Q: The target is pyrroloquinoline quinone biosynthesis protein PqqD from candidate division MSBL1. The binder is an antibody Fv, numbered sequentially along each chain.
Target sequence: MELSKHAKVRMEKFGAVIFDTLKEDVFTTNEQGAEIVQLLQNGKSQREIIEELTNRYDENHDDIASDVNNFLDELAEKEILVGVE
Starting binder, heavy and light chains: VH: QVQLLESGGKLVKPGGSLRLSCAASGFTIRNSIMIWIRQAPGKGLEWISYIIWDALNSIYADSLMGRFTISRDNAKNSLYLQMNSLRTEDTAVYYCARGGEGSKFFPGWRNAFDHWGQGTLVTVSS VL: DIVMTQSPLSLPVTPGEPASISCRSSQSLTIFDGVSLLEWYLQKPGQSPQLLIYLASKRASGVPDRFSGSGSGTDFTLKISRVEAEDAGVYYCMQDLQDPLTFGGGTKVEIK

Modelled complex:
Amino acid sequence: MELSKHAKVRMEKFGAVIFDTLKEDVFTTNEQGAEIVQLLQNGKSQREIIEELTNRYDENHDDIASDVNNFLDELAEKEILVGVE
Amino acid sequence: QVQLLESGGKLVKPGGSLRLSCAASGFTIRNSIMIWIRQAPGKGLEWISYIIWDALNSIYADSLMGRFTISRDNAKNSLYLQMNSLRTEDTAVYYCARGGEGSKFFPGWRNAFDHWGQGTLVTVSS
Amino acid sequence: DIVMTQSPLSLPVTPGEPASISCRSSQSLTIFDGVSLLEWYLQKPGQSPQLLIYLASKRASGVPDRFSGSGSGTDFTLKISRVEAEDAGVYYCMQDLQDPLTFGGGTKVEIK
């Protein structure tokens, strides 16, 4: 899985803005979403993202995994994430 | 249904303080970009402040820094604006607004304010 | 701060006729080809503002197709193809490229 070639990302203090240059659409995400997007841009897998965030934060692994899965599902529904399944 | 209801506006003397509240229903305030905007009588719209997740992600108009503080209480699903050292030019209708339908990670479009409260009037006069 | 300038300040319109409102920014609001960070709001008399257009050209949910936005760079236009009585009010453009968020001064549309 990877970001669409039409997805452009601008990091912001509050998180990030994701631009879809094909559909001419814009999505805002929070700091956690921005972090996941950066890991995707660095070629990390879903598993690697969950492991890295679990190591960074004092939160339950299952809660982090659920958050990452929900975020990736939303990105796939928006067609910003491609190559899923 | 998404609803926003401001309260707390009243007549206050210059130098006074006032706290405005915005009660939200039909969505979770924690997952949304929340904003205060004001409109002086007969004038245009002016942005005051917005908050995304917590106080570290709150931004203010420069002229209001140090006098106004935005905050929220996720348990009460409410947004607040604390206004100190009030001046006559702070006389306005104060609106709270939402930056779109939010989820935990997508709190909506930062500046596309799709729902506004009815406003609460603050009058600063001797 | 990005200065937003609207024209005209007042626009009397006969029902059924088109209306056009201009918004100019002090710097380009266009980022990545085809994406401009500009919104349009309508404030009807006695009401709170409502979102009409976002990203310069996209209609918000429930907005009739007689409303259209266009433009890029520093020059943007809101058009109403056939004005109806319910379109009366003050129209504001706003930029969301950078903080502080800034609005235009407004254009009052009056129905004759």
Structures and binding effects here are all model predictions, not measurements, so experiments could disagree. Does heavy p.Phe106Leu/p.Arg110Asp give this binder better affinity for the target than the running best, which for now is the starting design?

A: No, poorer predicted affinity. Both residues sit in heavy CDR3. In the running best, Phe106 packs against target Phe27, Thr29, Phe71, Glu74, Leu75 and Lys78, while Arg110 lies on target Phe14 despite having target Arg10, a like charge, nearby. The model settles on no reliable pose for the variant, so its new contacts can't be read. Asp110 may simply be too short to cover Phe14 as arginine does, but the two mutations aren't separated.

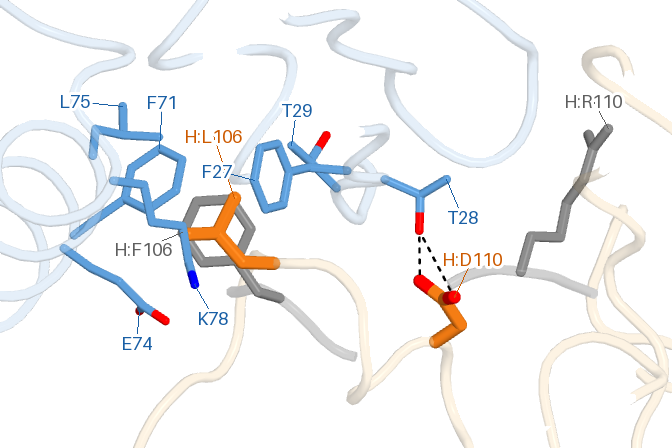
Heavy p.Phe106Leu/p.Arg110Asp, with the old side chains gray, the new ones orange and target residues blue, including Phe27, Phe71, Glu74 and Leu75. In every panel, a dashed line is a polar contact in that particular model; the text goes by what most predictions agree on, which may be fewer bonds.

Q: After heavy p.Phe105Gln/p.Arg110Val, does the binder bind the target more or less avidly than the running best?

A: Less avidly, by prediction. Heavy Phe105 packs on target Gln32, Asp67 and Phe71, and its backbone hydrogen-bonds to Thr29 and Asn30. Arg110 again starts out on Phe14. No trustworthy pose emerges for the variant. Glutamine swaps a greasy ring for a polar chain, which probably suits Phe71 less well, though Val110 could share the blame.

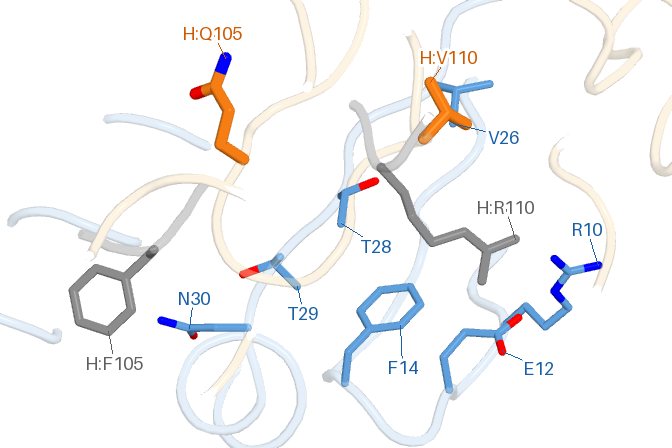
Heavy p.Phe105Gln/p.Arg110Val laid onto the earlier design's pose, near target Arg10, Phe14, Thr28 and Asn30.

Q: What is the effect of heavy p.Phe105Leu/light p.Leu37Tyr on how well the binder recognises the target?

A: Recognition suffers, the model predicts. Leu105 is still greasy but lacks the aromatic ring that Phe105 lays against target Gln32, Asp67 and Phe71. Light Leu37, in CDR1, makes only slight contact with target Arg10 and Phe19, and tyrosine is bulkier there. The variant's placement is too uncertain to show which change matters; losing the ring is one plausible reason.

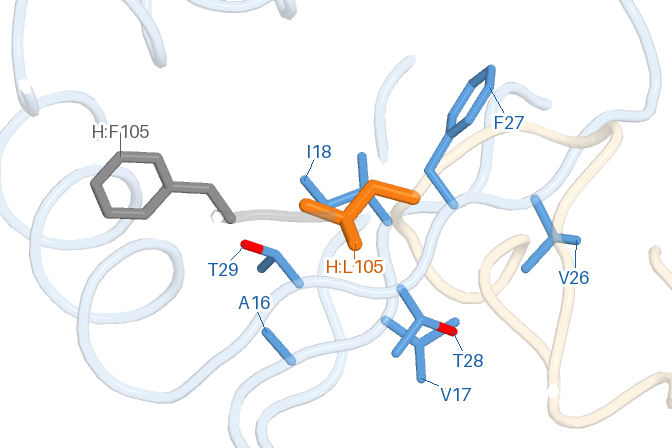
Heavy p.Phe105Leu laid onto the earlier design's pose, near target Val17, Val26, Phe27 and Thr28.

Q: For the heavy p.Tyr50Asn/p.Ser103Asp variant, what is the direction of any change in binding to the target?

A: No directional change is predicted. Tyr50, in heavy CDR2, only grazes target Phe14, and Asn50 makes no steady contact. Ser103, in CDR3, hydrogen-bonds to target Glu74; Asp103 instead puts a negative charge near that negative residue. Repulsion would be expected to hurt, yet the ranking holds, so this hydrogen bond is probably not a main support of the interface.

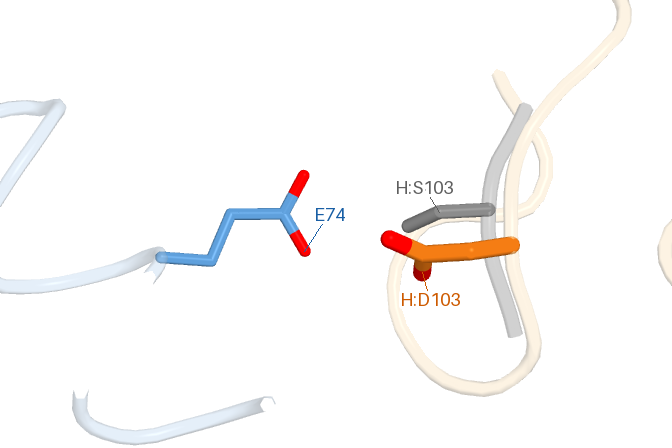
Heavy p.Ser103Asp beside target Glu74.

Q: If we introduced heavy p.Phe106Ile/p.Gly108Thr, should we expect the binder to improve?

A: No, expect a decline, according to the prediction. Phe106 begins with its broad packing across target Phe27, Thr29, Phe71 and the Glu74, Leu75 and Lys78 stretch. Gly108 lies lightly against Thr28. The variant yields no dependable pose. Threonine adds bulk where glycine had almost none, so crowding near Thr28 is a possible cause, but isoleucine changes at the same time.

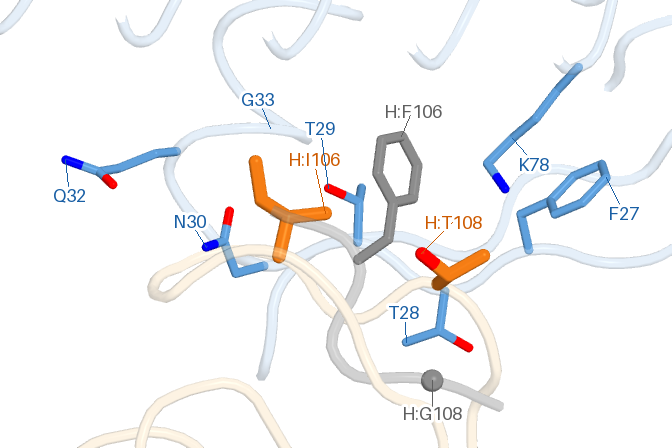
Heavy p.Phe106Ile/p.Gly108Thr laid onto the earlier design's pose, near target Phe27, Thr28, Thr29 and Lys78.

Q: Choose one label for light p.Phe32Arg/p.Leu97Ile: beneficial, detrimental or neutral.

A: Detrimental, as predicted. Light Phe32, in CDR1, packs on target Lys8 and Phe19. Arginine replaces that ring with a positive charge next to positive Lys8, a likely source of trouble. Leu97, in CDR3, only brushes target Arg10, and isoleucine is similar in size and greasiness. The model can't place the variant with confidence, so the split between the two remains an inference.

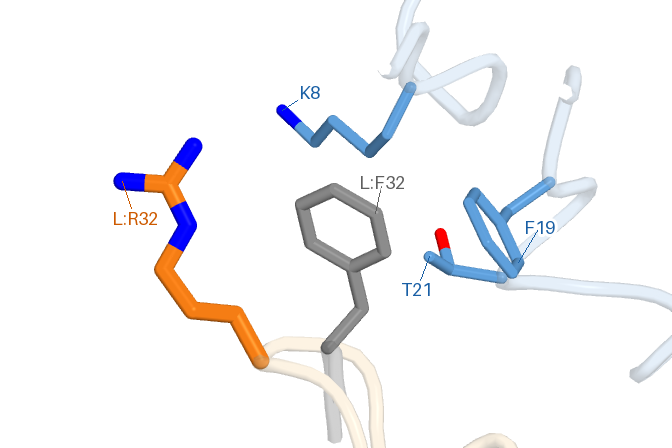
Light p.Phe32Arg laid onto the earlier design's pose, near target Lys8, Phe19 and Thr21.

Q: Does heavy p.Gly108Leu/p.Arg110Leu give the binder better affinity for the target than the running best has?

A: No, poorer affinity is predicted. Gly108 starts with a light touch on target Thr28, and Arg110 with its packing on Phe14. Two leucines make this part of CDR3 greasier, yet the model finds no convincing pose. Bulk at 108 may again crowd Thr28, but the paired change at 110 prevents a firm assignment.

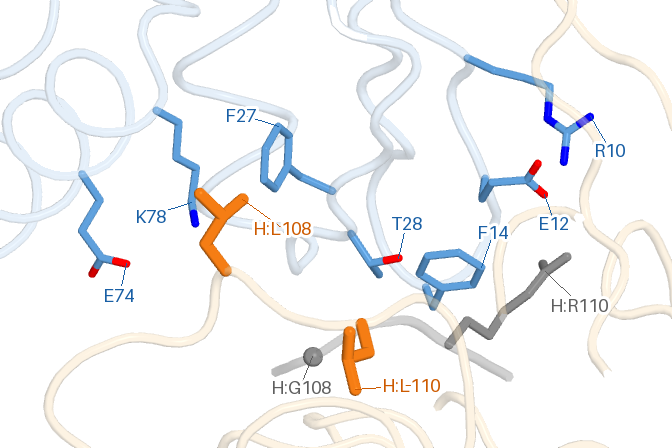
Heavy p.Gly108Leu/p.Arg110Leu laid onto the earlier design's pose, near target Arg10, Phe14, Phe27 and Thr28.

Q: After heavy p.Phe106Met/light p.Leu37Ala, does the binder bind the target more or less avidly?

A: Apparently neither; predicted binding looks unchanged. Met106 keeps the packing on target Thr29, Phe71, Glu74, Leu75 and Lys78, trading Phe27 for Thr28. Its long, greasy chain probably stands in for the ring. Nearby, heavy Phe105 gains packing on Gly33 and Ile36 but loses its backbone hydrogen bond to Thr29. Light Ala37 gives up only the slight contacts Leu37 had with Arg10 and Phe19.

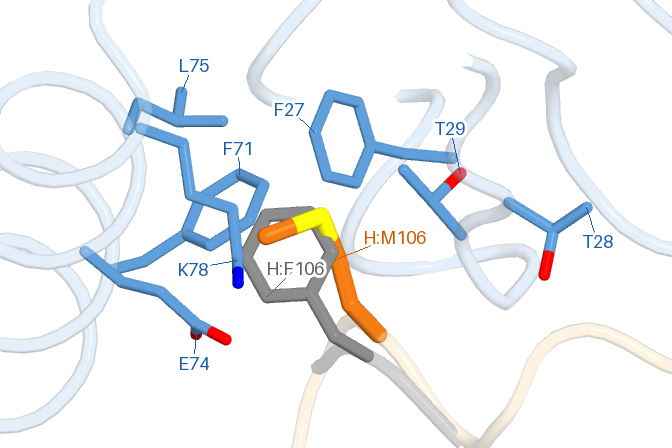
Heavy p.Phe106Met with target Thr28, Phe71, Glu74, Leu75 and Lys78.

Q: How do heavy p.Tyr50Arg/p.Ile52Ala affect recognition of the target?

A: Recognition looks essentially the same in the prediction. Both positions are in heavy CDR2. Tyr50 has a marginal contact with target Phe14 and Ile52 packs on it; Arg50 and Ala52 hold no steady contact at all. The binder also adopts a different pose, so other contacts may compensate, but the listed ones don't explain the tie. Packing from Ile52 onto Phe14 at least seems dispensable.

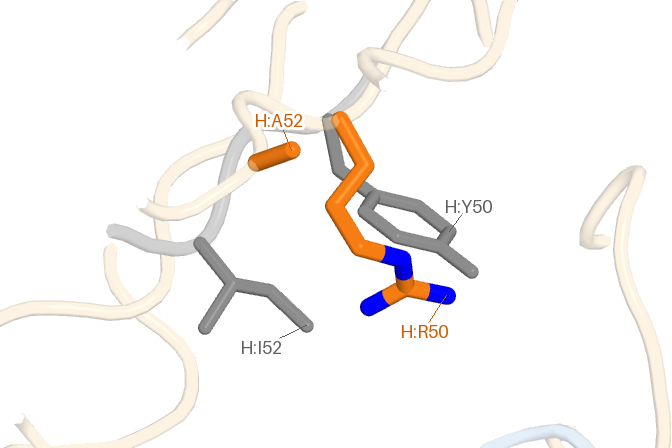
Heavy p.Tyr50Arg/p.Ile52Ala, with the old binder laid onto the new pose and no target residue close enough to be drawn.

Q: For heavy p.Asn57Gly/light p.Val35Arg, which way does binding to the target move?

A: Downward: binding is predicted to deteriorate. Light Val35, in CDR1, packs on target Phe19, a spot that suits a small greasy side chain. Arginine brings length and charge, which probably fit poorly there. Heavy Asn57, in CDR2, has only a passing contact with target Glu31, and glycine removes its side chain. The pose is unreliable, and the effects aren't isolated.

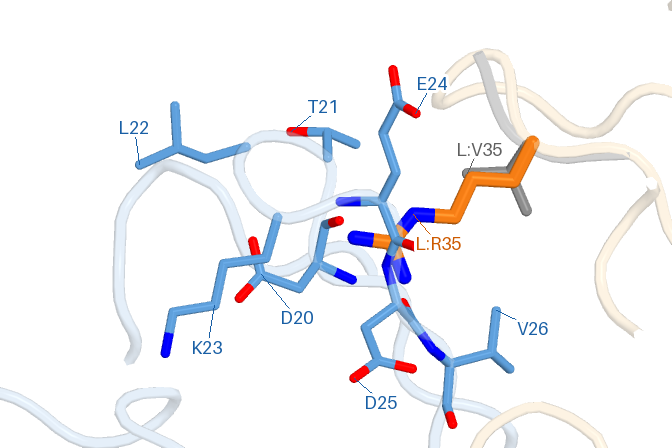
Light p.Val35Arg laid onto the earlier design's pose, near target Leu22, Glu24, Asp25 and Val26.

Q: If we introduced heavy p.Phe105Asn/p.Phe106Arg, should we expect an improvement?

A: No, expect no meaningful change, on the model's ranking. That is surprising, because both rings lose their packing: Asn105 skims target Asp25, and Arg106 skims Asp25 and Val26. As the pose shifts, heavy Ser103 loses its hydrogen bond to Glu74, and Lys104 loses its backbone hydrogen bond to Asn30 and its salt bridge with Asp67. The contacts don't explain why the ranking survives.

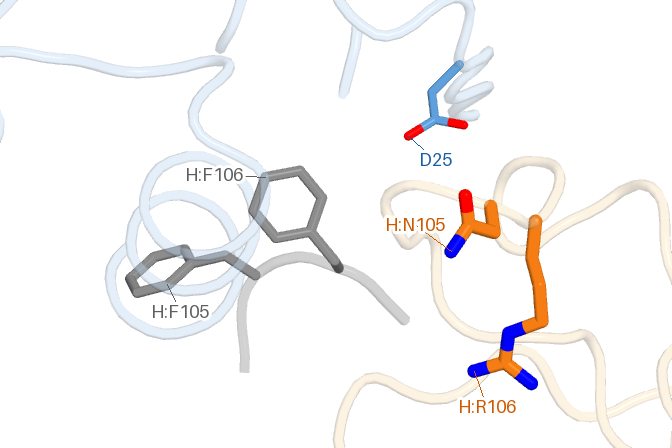
Heavy p.Phe105Asn/p.Phe106Arg, with the old binder laid onto the new pose, near target Asp25.

Q: Beneficial, detrimental or neutral: which label fits light p.Phe32Arg/p.Lys58Val?

A: Detrimental, in the prediction. Arg32 once more replaces the ring on target Lys8 and Phe19 with a positive charge. Lys58, in light CDR2, uses its side chain to hydrogen-bond to the backbone of target Glu24 and packs on that residue; valine can't form such a bond. Either loss could matter. No firm pose is available, but p.Phe32Arg now features in two weaker variants with different partners.

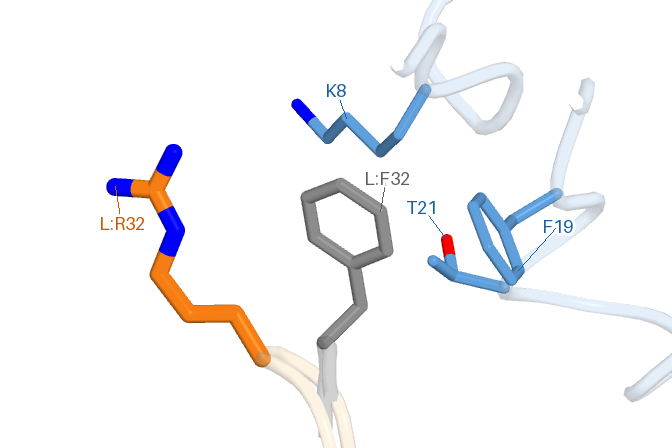
Light p.Phe32Arg laid onto the earlier design's pose, near target Lys8, Phe19 and Thr21.

Q: Does heavy p.Phe106Gly/p.Trp109Lys give the binder better affinity than the running best?

A: Yes, much better predicted affinity, and both mutations are carried forward. Gly106 keeps only faint contacts with target Thr28, Thr29, Phe71 and Glu74. Lys109 now packs on Phe27, where Trp109 had packed on Val17, Val26 and Thr28. The pose shifts: heavy Pro107 gains packing on Phe71, and Phe105 gains Asn30 and Ile36, while losing its backbone hydrogen bond to Thr29. Heavy Trp53 leaves Asn30. Removing bulk at 106 may make room for these neighbours, but the gain belongs to the pair.

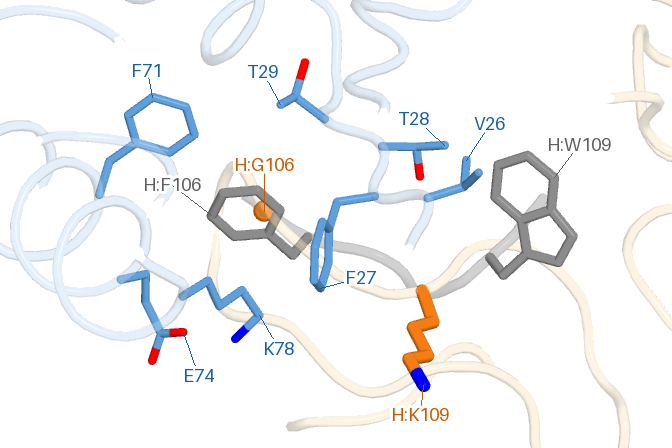
Heavy p.Phe106Gly/p.Trp109Lys with target Val26, Phe27, Thr28, Phe71 and Glu74.

Q: From this new running best, does heavy p.Arg110Tyr/light p.Gln98Glu make the binder bind more or less avidly?

A: More avidly, it is predicted, and both mutations join the running best. Arg110 now packs on target Phe14 and Thr28. Tyr110 moves to Val26, packing on it and pairing with it backbone to backbone. An aromatic ring probably suits greasy Val26. Light residue 98, in CDR3, has no steady target contact as either glutamine or glutamate, so its part, if any, isn't visible.

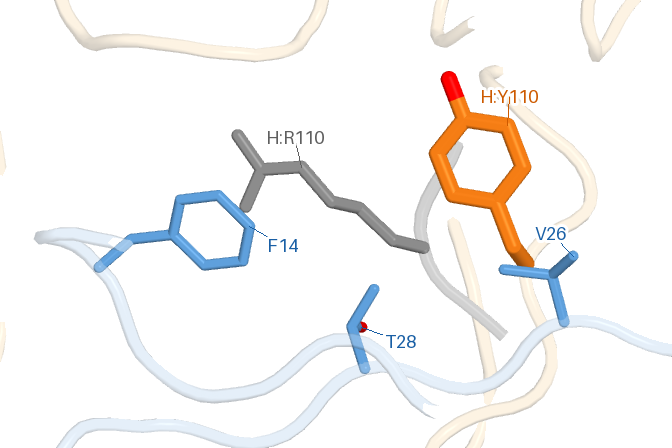
Heavy p.Arg110Tyr with target Phe14, Val26 and Thr28.

Q: What do heavy p.Ile52Thr/p.Lys109Arg do to recognition, measured against this updated running best?

A: Recognition suffers, the model predicts. Lys109 now packs on target Asp25 and Phe27 and forms a salt bridge with Asp25. Arg109 keeps Phe27 but switches its salt bridge to Glu74, close to like-charged Lys78. Thr52 packs on Glu31, where Ile52 had only grazed Asn30. In the shifted pose, heavy Arg30 pairs with Glu59 and Ile33 packs on Phe14 and Glu31, but Lys104 loses Asp67 and Phe105 its backbone pairing with Asn30. Those losses probably outweigh the gains.

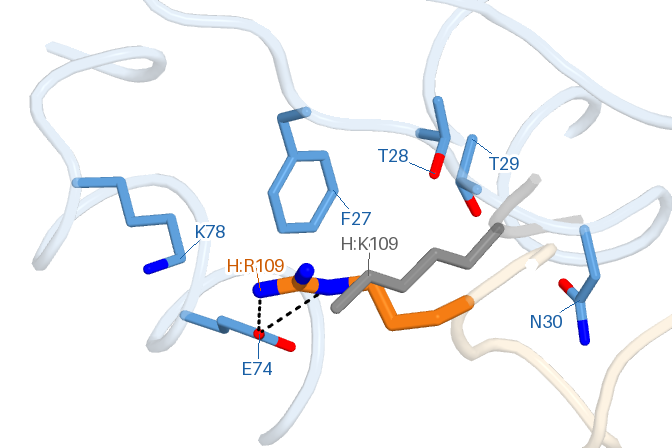
Heavy p.Lys109Arg, with the old binder laid onto the new pose, near target Phe27, Asn30, Glu74 and Lys78.

Q: For heavy p.Gly106Leu/p.Lys109Arg, in which direction does binding go?

A: Downward, and by a large predicted margin. Leu106 actually gains contacts, packing on target Gln32, Ile36 and Asp67 with a backbone hydrogen bond to Asp67, where Gly106 barely met Thr28 and Phe71. Arg109, however, loses lysine's salt bridge with Asp25 and only skims Thr28, Thr29 and Asn30. The whole pose is different. Bulk at 106 may displace the loop, though the arginine could contribute too.

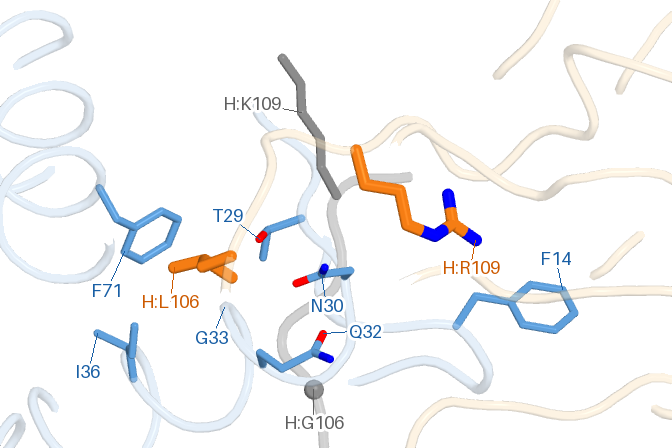
Heavy p.Gly106Leu/p.Lys109Arg, with the old binder laid onto the new pose, near target Asn30, Gln32, Ile36 and Phe71.

Q: Should we expect the binder to improve with heavy p.Gly106Leu/light p.Lys58Pro?

A: No, expect a steep decline, by prediction. Leu106 again settles on target Asp67, with packing and a backbone hydrogen bond. Heavy Lys104 loses its own packing and salt bridge there, and Phe105 loses its backbone pairing with Asn30. Light Pro58 can't replace the lysine side chain's hydrogen bond to the Glu24 backbone and just meets Val26. New contacts from heavy Arg30 to Glu59, Ile33 to Phe14 and Tyr50 to Lys13 don't compensate. Leucine probably competes with Lys104 for Asp67, but the proline may also cost binding.

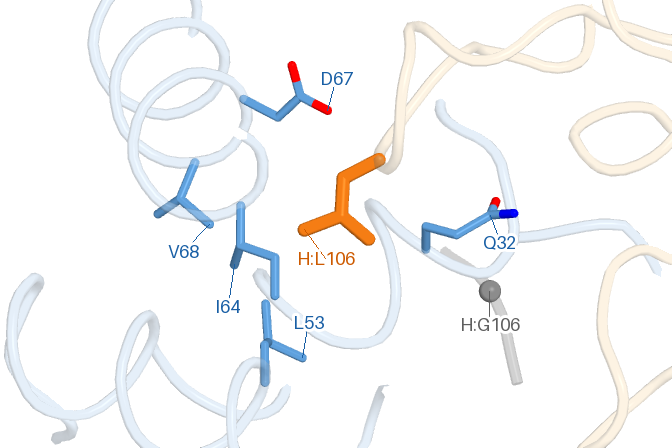
Heavy p.Gly106Leu, with the old binder laid onto the new pose, near target Gln32, Leu53, Asp67 and Val68.

Q: Which label suits heavy p.Pro107Val/light p.Asp33Glu: beneficial, detrimental or neutral?

A: Detrimental, the model predicts. Val107 retains Pro107's packing on target Phe71, Glu74, Leu75 and Lys78 and even adds Thr29. Light Glu33, in CDR1, keeps the same faint contact with Phe19 as Asp33. Heavy Ser103 gains a hydrogen bond to Glu74, but Phe105 loses its packing and backbone pairing with Asn30, and light Phe32 loses Val17. Valine is less rigid than proline, which may let the loop drift; the pairing leaves that unproven.

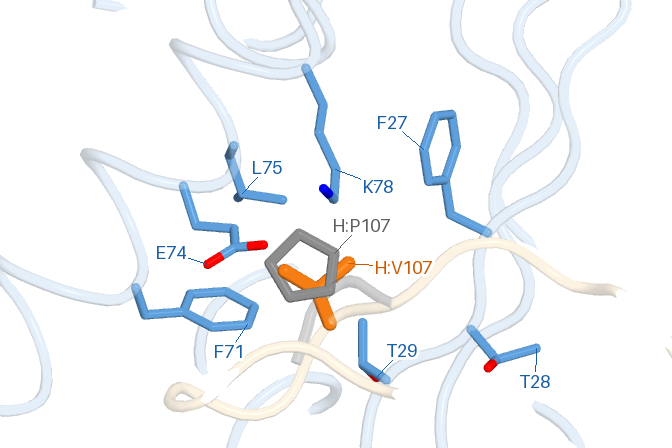
Heavy p.Pro107Val with target Thr29, Phe71, Glu74, Leu75 and Lys78.

Q: Which design ends up as the best overall?

A: The one carrying heavy p.Phe106Gly/p.Trp109Lys/p.Arg110Tyr and light p.Gln98Glu. It is predicted to bind far better than the starting design, with moderate confidence in its modelled interface.
Final binder, heavy and light chains: VH: QVQLLESGGKLVKPGGSLRLSCAASGFTIRNSIMIWIRQAPGKGLEWISYIIWDALNSIYADSLMGRFTISRDNAKNSLYLQMNSLRTEDTAVYYCARGGEGSKFGPGKYNAFDHWGQGTLVTVSS VL: DIVMTQSPLSLPVTPGEPASISCRSSQSLTIFDGVSLLEWYLQKPGQSPQLLIYLASKRASGVPDRFSGSGSGTDFTLKISRVEAEDAGVYYCMQDLEDPLTFGGGTKVEIK

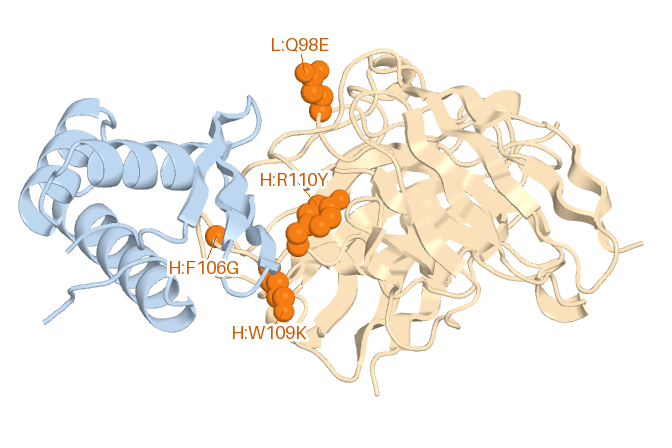
The whole final complex, with the target pale blue, the binder pale orange and the side chains that differ from the start shown as orange spheres.

Q: What does this target want from a binder?

A: The predictions favor a heavy CDR3 that carries most of the interface. Position 105 does best with an aromatic ring over target Gln32, Ile36, Asp67 and Phe71, although one paired asparagine variant held level in a shifted pose. Position 104 wants a positive charge for Asp67. At 107, proline covers Phe71, Glu74, Leu75 and Lys78. Position 109 favors lysine, which reaches Asp25 and Phe27; both arginine variants fall back. Position 110 favors tyrosine on Val26 over arginine, and the short replacements tried there all did worse.

Position 106 depends on its surroundings. Methionine matched phenylalanine in the original loop, but glycine belongs to the best design, and leucine there coincides with steep predicted losses. Position 108 is best left as glycine.

On the light chain, the predictions favor greasy side chains at 32 and 35 against target Phe19, with no added positive charge near Lys8 and Arg10, and a lysine at 58 for the Glu24 backbone. Heavy positions 50 and 103 look more tolerant. Because every variant paired two mutations, these are leanings rather than isolated effects.